Antibody Fv design against the transcriptional regulator AdhR

The binder covers a mostly helical patch near the N-terminus of AdhR, an HTH-type transcriptional regulator from Alphaproteobacteria. Two stretches of the target chain meet here, presenting a hydrophobic cluster of methionine, proline and isoleucine side chains with glutamates and a threonine beside it. All structures and binding effects described here come from computation, and none has been measured.

Target sequence: MRISEAATISGLSADTIRYYEKSGLVPAIKRGPDRLRRFSPENIEWLTLLYWLRKTGMPMKEMRRFAELYRQGASSIPERKAVLLRHEVRLRERRADLDQCSKVLAYKIETYKKIEGDLS

Starting Fv: VH: QVQLVQSGAEVKKPGASVKVSCKGSGYYFRFYAMHWVRQAPGQRLEWIGEIIPQFGSTKYNQKFKGRVTLTVDISASTAYMELSSLRSEDTAVYYCARGPPPKHRYQGFDIWGQGTLVTVSS VL: DVVMTQSPLSLPVTPGEPASISCRSSQSLLSSDGNSYLNWYLQKPGQSPQLLIYGASNRASGVPDRFSGSGSGTDFTLKISRVEAEDVGVYYCMQSLQTPYTFGQGTKVEIK

Computed backbone of the complex, before any changes:
Amino acid sequence: MRISEAATISGLSADTIRYYEKSGLVPAIKRGPDRLRRFSPENIEWLTLLYWLRKTGMPMKEMRRFAELYRQGASSIPERKAVLLRHEVRLRERRADLDQCSKVLAYKIETYKKIEGDLS
Amino acid sequence: QVQLVQSGAEVKKPGASVKVSCKGSGYYFRFYAMHWVRQAPGQRLEWIGEIIPQFGSTKYNQKFKGRVTLTVDISASTAYMELSSLRSEDTAVYYCARGPPPKHRYQGFDIWGQGTLVTVSS
Amino acid sequence: DVVMTQSPLSLPVTPGEPASISCRSSQSLLSSDGNSYLNWYLQKPGQSPQLLIYGASNRASGVPDRFSGSGSGTDFTLKISRVEAEDVGVYYCMQSLQTPYTFGQGTKVEIK
């Protein structure tokens, strides 16, 4: 799988994928006979996970720690799980904030509808 | 060579179940959503649901909730749709269709299976 | 559910003439990502549907340039600049903004 398809599936730009490889956030990507990058399914799954972790607010410092743990192999699975569980808490808190924001907006929208009706 | 090949036609009695298979080839099966769509004779296309093979996550049209189950076998690159408690109005051609990657969800269904006729008659 | 309404439902055409199909949605199909989640399919007689247009206006791979899509929000149009005999079949619009995904009634295009 070439970098353009990897970008499409993962949600990352080609430039971001190159940066992640250079920065050690993803394992070195194998090159084919044509010297172009060949992404394995495992590479794509990892890139997809990084996309969503970053998009949902994981700090880059924590992303780098997570990638370091990934390179350690199976012995690091307990700590990798802990990183994801902490992010899950972050997601729950953001969801609660979004729910509250939705209630505030609904109230304000209804208020404006009443004002518009009174002004007609 | 991207291709979706479905299992053959089925004839069922009311109250039975049917399981239709859809084998994908020529692409990385796990990364593309699989959708199921049906068309009763002379009727419009009707979306049944989707499954994302990578995560096993599903979404169903509420019309079919409780009667449809979508599954995948990633090692076989095959998706399955099981519809239970069949009624005569479930007589239709059932299609699988490949959906786009998540970031490009606006791109629709670019590859369709050949369709599987399911006939429900007493 | 988002209701999709096509017109006309039947469209007899003469080869070489233009054709136009309208699709209206009960709510806007424009996402905050800037894309319109409206797609057009052609189902030729005895065949599976095939994707013609995605994102309201983008031709799918291999689709001739005589097919074009336009519109935004709730009103969309598929145009065929010069109908050919191979264009007969039923055309469907579909919204993919929110589940359940829903199709229009279909427009049957046939040669006079």

Numbering runs sequentially along each chain, without an antibody numbering scheme, and binder residues carry the prefix VH or VL. The starting design makes its contacts through the heavy chain. In CDR-H1, VH F31 sits among target M1, I9, P41, I44 and E45, with VH Y28 alongside, while VH R30 and VH Y32 reach target E45 and E5 respectively. CDR-H3 lies along target T8, I9 and G11. Each variant is made from and compared with the working design, meaning the best one so far.

The first variant is VH Y28W+R30H, in CDR-H1, and predicted affinity falls. Originally the tyrosine rests on target M1 and P41, and the arginine touches P41 while forming a salt bridge with E45. Tryptophan needs more room, and the shorter, mostly neutral histidine is a poor partner for glutamate. Either could be responsible, but the variant cannot be placed reliably on the target, so its contacts are unknown.

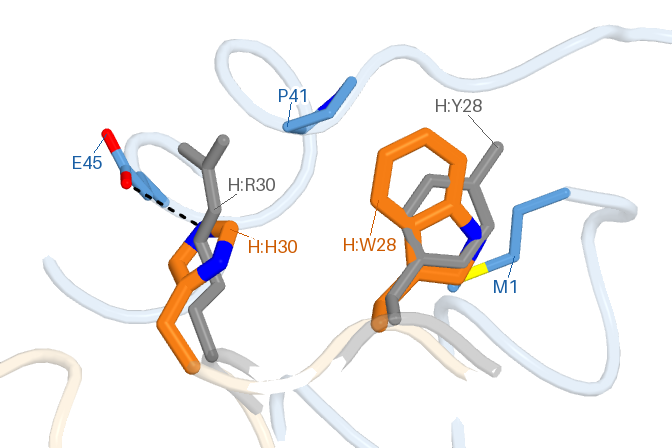
VH Y28W+R30H near target M1, P41 and E45, with old side chains in gray, new ones in orange and target residues in blue. The close-ups each come from a single predicted structure, whose polar contacts are dashed; the description keeps to bonds found in a majority of the models.

With VH Q54R, in CDR-H2, predicted affinity stays about the same. The glutamine only grazes target E45, whereas the arginine forms a salt bridge with it and lies against target T48, making a hydrogen bond. The cost of desolvating and ordering a long charged side chain may offset these contacts. The starting Fv remains the working design.

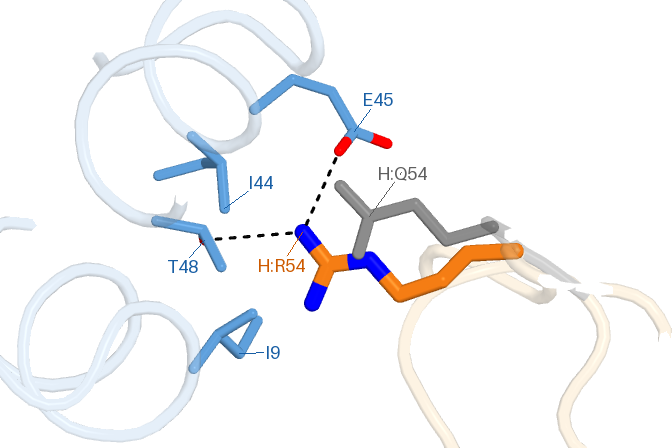
VH Q54R with target I9, I44, E45 and T48.

VH H104F, in CDR-H3, leaves predicted affinity essentially unchanged and is not kept. Both rings lean on target T8, which suggests that a more hydrophobic ring has little to gain against this small, partly polar residue.

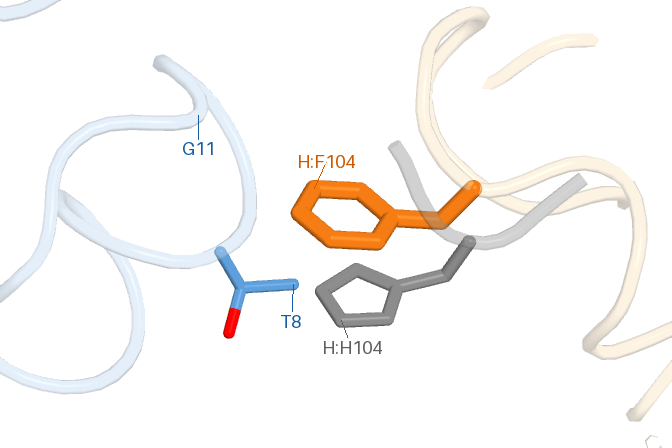
VH H104F beside target T8 and G11.

VH F31L+P101A alters CDR-H1 and CDR-H3 together, and predicted affinity falls sharply. The phenylalanine had filled the hydrophobic cluster, and the proline had joined it in covering target I9. No dependable binding geometry emerges for the variant. Smaller side chains may leave the cluster poorly covered, and losing proline may loosen the loop, but the two effects cannot be separated.

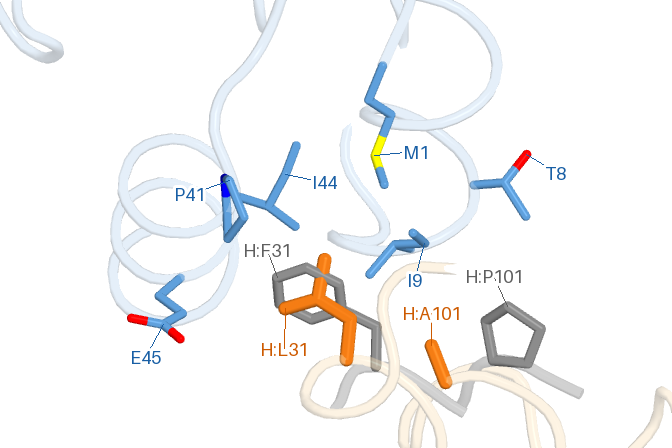
VH F31L+P101A with target M1, T8, I9, P41, I44 and E45.

At the same positions, VH F31V+P101Y brings a steep fall in predicted affinity. Again the modelled complex is too uncertain to supply contacts. Valine probably cannot span the surface that phenylalanine covers, and a large ring in place of the proline does not rescue the pair. Both original residues stay.

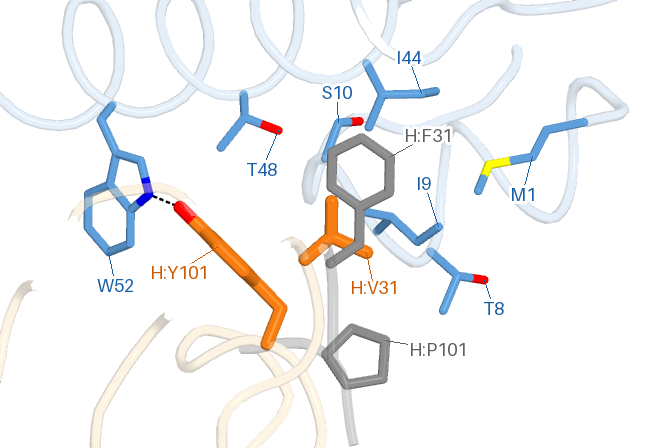
VH F31V+P101Y with target residues including M1, I9, I44 and W52.

Predicted affinity rises with VH K103P+H104N, in CDR-H3. The lysine had touched target G11 and hydrogen-bonded to its backbone. Proline gives up that bond but lies against a broader surface made of target S10, G11, Y51 and W52. Next door, asparagine trades the histidine's packing on target T8 for a hydrogen bond to the T8 backbone. Proline rings generally sit well against aromatic side chains, and a short amide suits an exposed backbone, so either mutation may contribute. Both enter the working design.

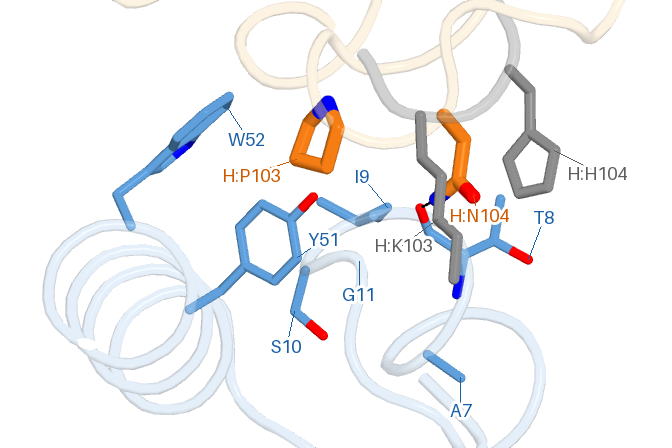
VH K103P+H104N with target A7 through G11, Y51 and W52.

Farther along CDR-H3, VH Q107R makes predicted affinity rise. Glutamine and arginine alike only brush target T8, so direct contact does not explain the gain. The differences lie elsewhere: VH P100 now meets target T8, VH P102 meets target W52, and VH Y32 settles against target E5, while VH P103 leaves target S10. The arginine may act by changing how the loop sits, and it is carried forward.

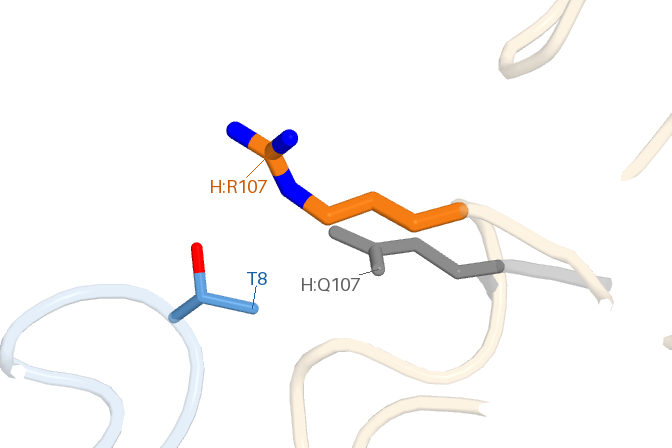
VH Q107R near target T8.

For VH R30K, predicted affinity holds about level. Lysine keeps the salt bridge that arginine makes with target E45, although VH F31 loses touch with target M1. Either positive side chain appears adequate in this setting, and the working design retains arginine.

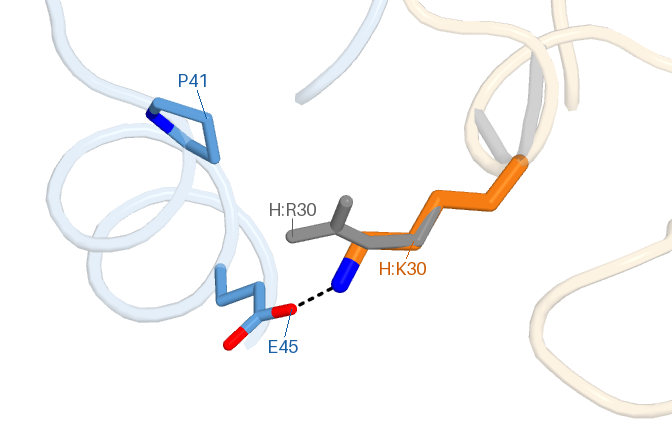
VH R30K with target P41 and E45.

When VH Y32F+Q54R is introduced, predicted affinity falls. Phenylalanine still covers target I9 but loses the tyrosine's hydrogen bond and packing with target E5. VH R54 lies against target E45 without a salt bridge. CDR-H3 also shifts: VH P100 and VH P102 release target T8 and W52, while VH P101 and VH R107 pick up T8 and VH P103 regains S10. The missing hydroxyl is a plausible cause, though this pair alone cannot establish it.

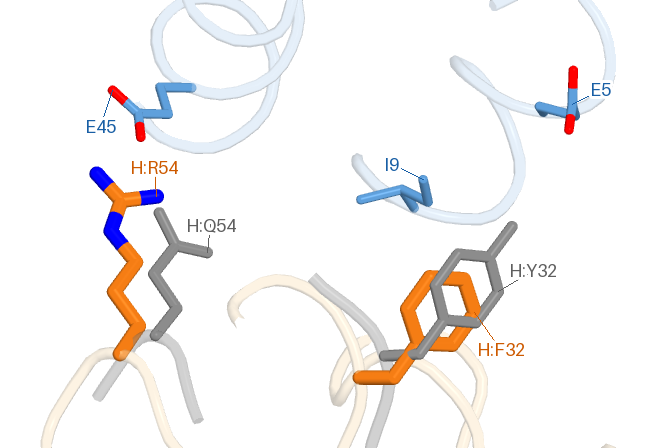
VH Y32F+Q54R with target E5, I9 and E45.

VH Y32F on its own produces a fall in predicted affinity. The ring stays on target I9, the interactions with target E5 disappear, and VH P100 and VH P102 again lose their partners. New contacts from VH P103 to target S10 and VH R107 to target T8 do not compensate. Since only the hydroxyl has been removed, its bond to the glutamate appears valuable, perhaps also for seating CDR-H3. The tyrosine stays.

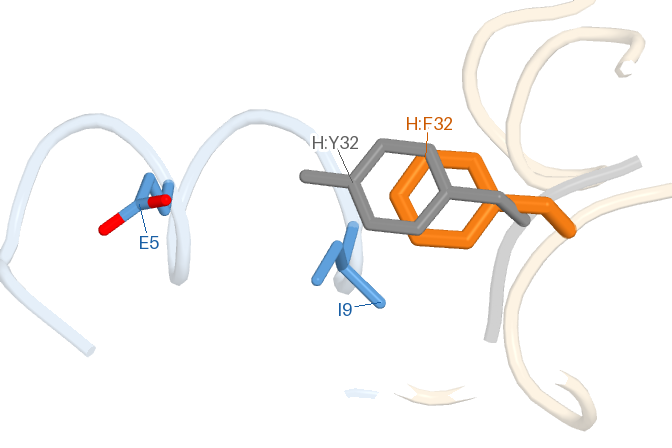
VH Y32F beside target E5 and I9.

VH R107Q+VL Y101H pairs a reversion with a CDR-L3 mutation, and predicted affinity falls. Neither light-chain side chain has a lasting contact with the target, and VH position 107 remains at the fringe of target T8. The packing that arrived with the arginine, at VH Y32, VH P100 and VH P102, is lost, and VH P103 returns to target S10. This supports an indirect role for VH R107, although the VL mutation may share the blame.

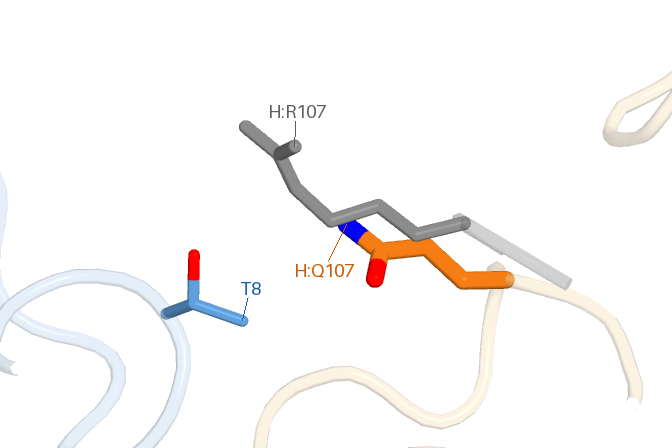
VH R107Q near target T8.

Combining VH R30K+Q54R makes predicted affinity fall. The lysine preserves the salt bridge to target E45, but the new arginine only skims target E45 and T48, offering little beyond the glutamine. Each mutation was neutral alone, VH Q54R in the starting Fv, and the contacts do not clearly explain the loss. The two positive side chains may interfere with each other around one glutamate. The pair is dropped.

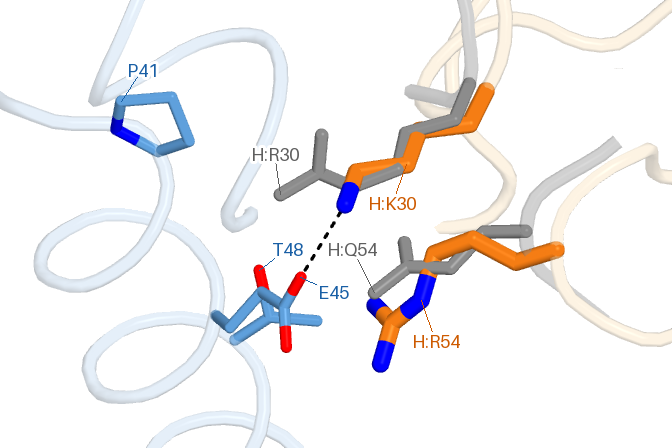
VH R30K+Q54R with target P41, E45 and T48.

With VH R30K+Y32F, predicted affinity falls a long way. The lysine keeps the salt bridge and also presses against target E45. The phenylalanine holds target I9 but loses E5, and VH P100 and VH P102 once more come away from target T8 and W52. The loss exceeds that of VH Y32F alone, so lysine may be a poorer substitute once the neighboring hydrogen bond is gone. The contacts do not show why.

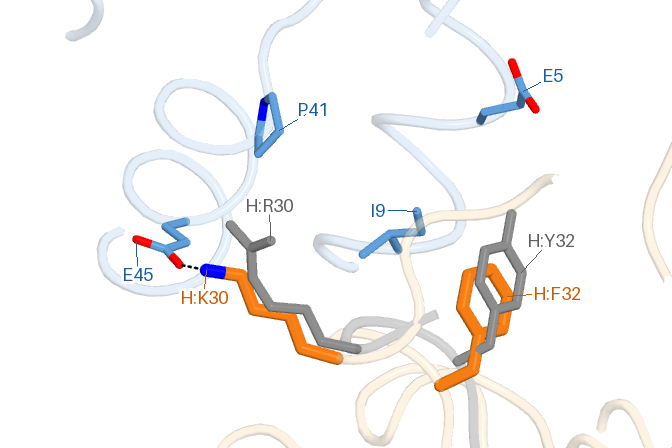
VH R30K+Y32F with target E5, I9, P41 and E45.

Predicted affinity falls for VH F31N+Q54Y. Of the broad surface under the phenylalanine, asparagine reaches only target I44. The new tyrosine rests on target E45, VH Y28 gains contact with target S40 and a hydrogen bond to the backbone of target F39, and VH R107 closes on target T8. The likeliest reading is that these additions cannot repay the uncovering of the hydrophobic cluster, though neither mutation is tested alone.

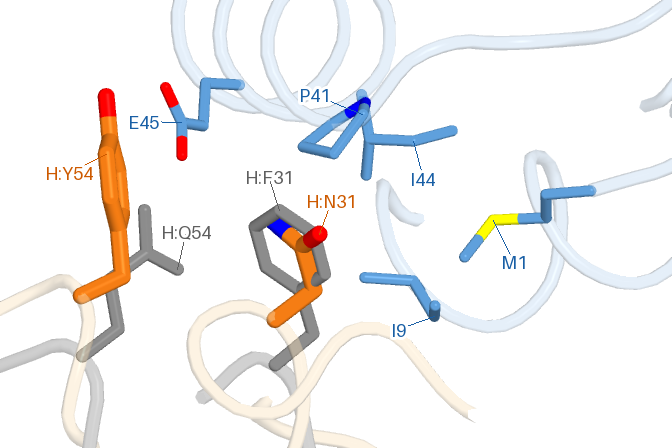
VH F31N+Q54Y with target M1, I9, P41, I44 and E45.

VH M34Y+Q54R, spanning CDR-H1 and CDR-H2, gives a rise in predicted affinity. Where glutamine hardly reached target E45, arginine makes a salt bridge to it and a hydrogen bond to target T48. VH Y32 loses its packing on target E5 but keeps the hydrogen bond. VH position 34 has no persistent target contact as either methionine or tyrosine, so any effect is presumably on the support beneath the loops. Because VH Q54R made the same polar contacts earlier without benefit, the gain can only be assigned to the pair in this background. Both join the working design.

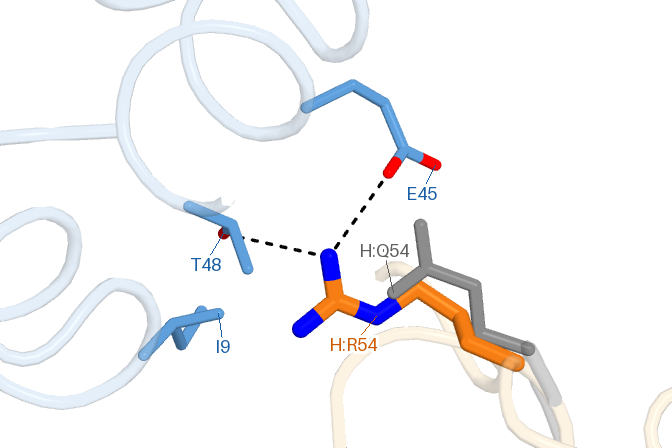
VH Q54R with target I9, E45 and T48.

For VH P101L+VL Y101D, predicted affinity falls steeply. The proline had rested on target I9, whereas leucine finds no stable contact. VH P100 also loses target T8, VH P103 loses target W52, and VH R54 loses its hydrogen bond to target T48. Such scattered losses suggest that the proline shapes the loop. The VL position stays clear of the target before and after, but a new charge there could disturb the Fv itself. Neither mutation is kept.

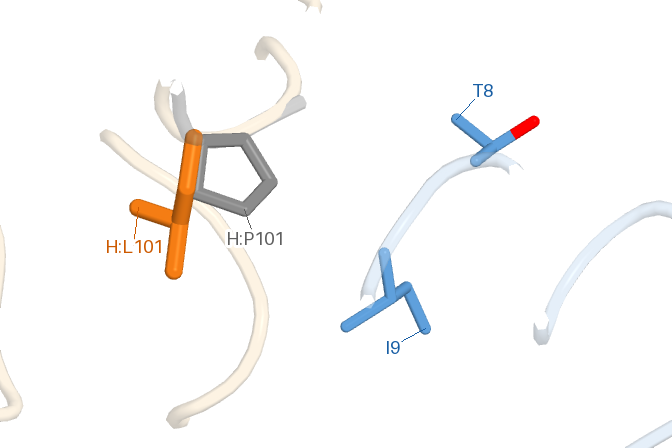
VH P101L beside target T8 and I9.

The best design overall carries VH M34Y+Q54R+K103P+H104N+Q107R with the light chain unchanged. Its predicted affinity is far above that of the starting Fv, and its interface is modelled with confidence.

Final Fv: VH: QVQLVQSGAEVKKPGASVKVSCKGSGYYFRFYAYHWVRQAPGQRLEWIGEIIPRFGSTKYNQKFKGRVTLTVDISASTAYMELSSLRSEDTAVYYCARGPPPPNRYRGFDIWGQGTLVTVSS VL: DVVMTQSPLSLPVTPGEPASISCRSSQSLLSSDGNSYLNWYLQKPGQSPQLLIYGASNRASGVPDRFSGSGSGTDFTLKISRVEAEDVGVYYCMQSLQTPYTFGQGTKVEIK

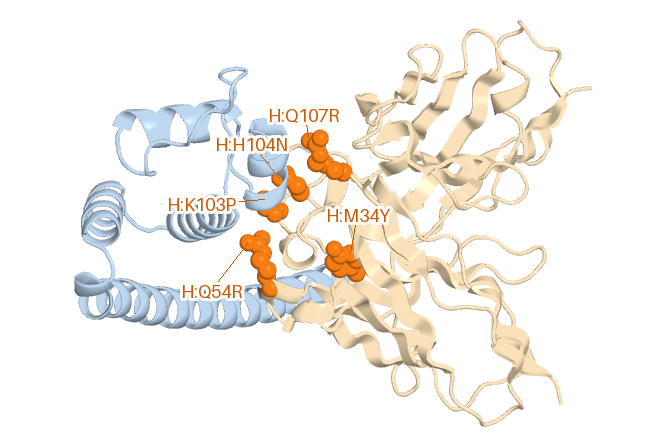
The final complex, with the target in pale blue, the binder in pale orange and side chains that differ from the start as orange spheres.

On this target, the predictions favor an aromatic center with polar partners for the surrounding glutamates. VH F31 covers the cluster of target M1, I9, P41 and I44, flanked by VH Y28. VH position 32 calls for tyrosine, whose hydroxyl reaches target E5. Target E45 is best served by arginines at VH positions 30 and 54, the latter also bonding to target T48 and showing a benefit only when introduced with VH Y34.

In CDR-H3, the predictions favor the run of prolines from VH P100 to VH P103, laid across target T8, I9, G11, Y51 and W52. VH N104 adds a bond to the target backbone, and VH R107 seems to help indirectly. The changes to avoid are removing the VH Y32 hydroxyl and, on the evidence of paired mutations, shrinking VH F31, replacing VH P101 or introducing VH Y28W+R30H. Lysine at VH position 30 is tolerated alone, but predicted affinity falls in both combinations that include it.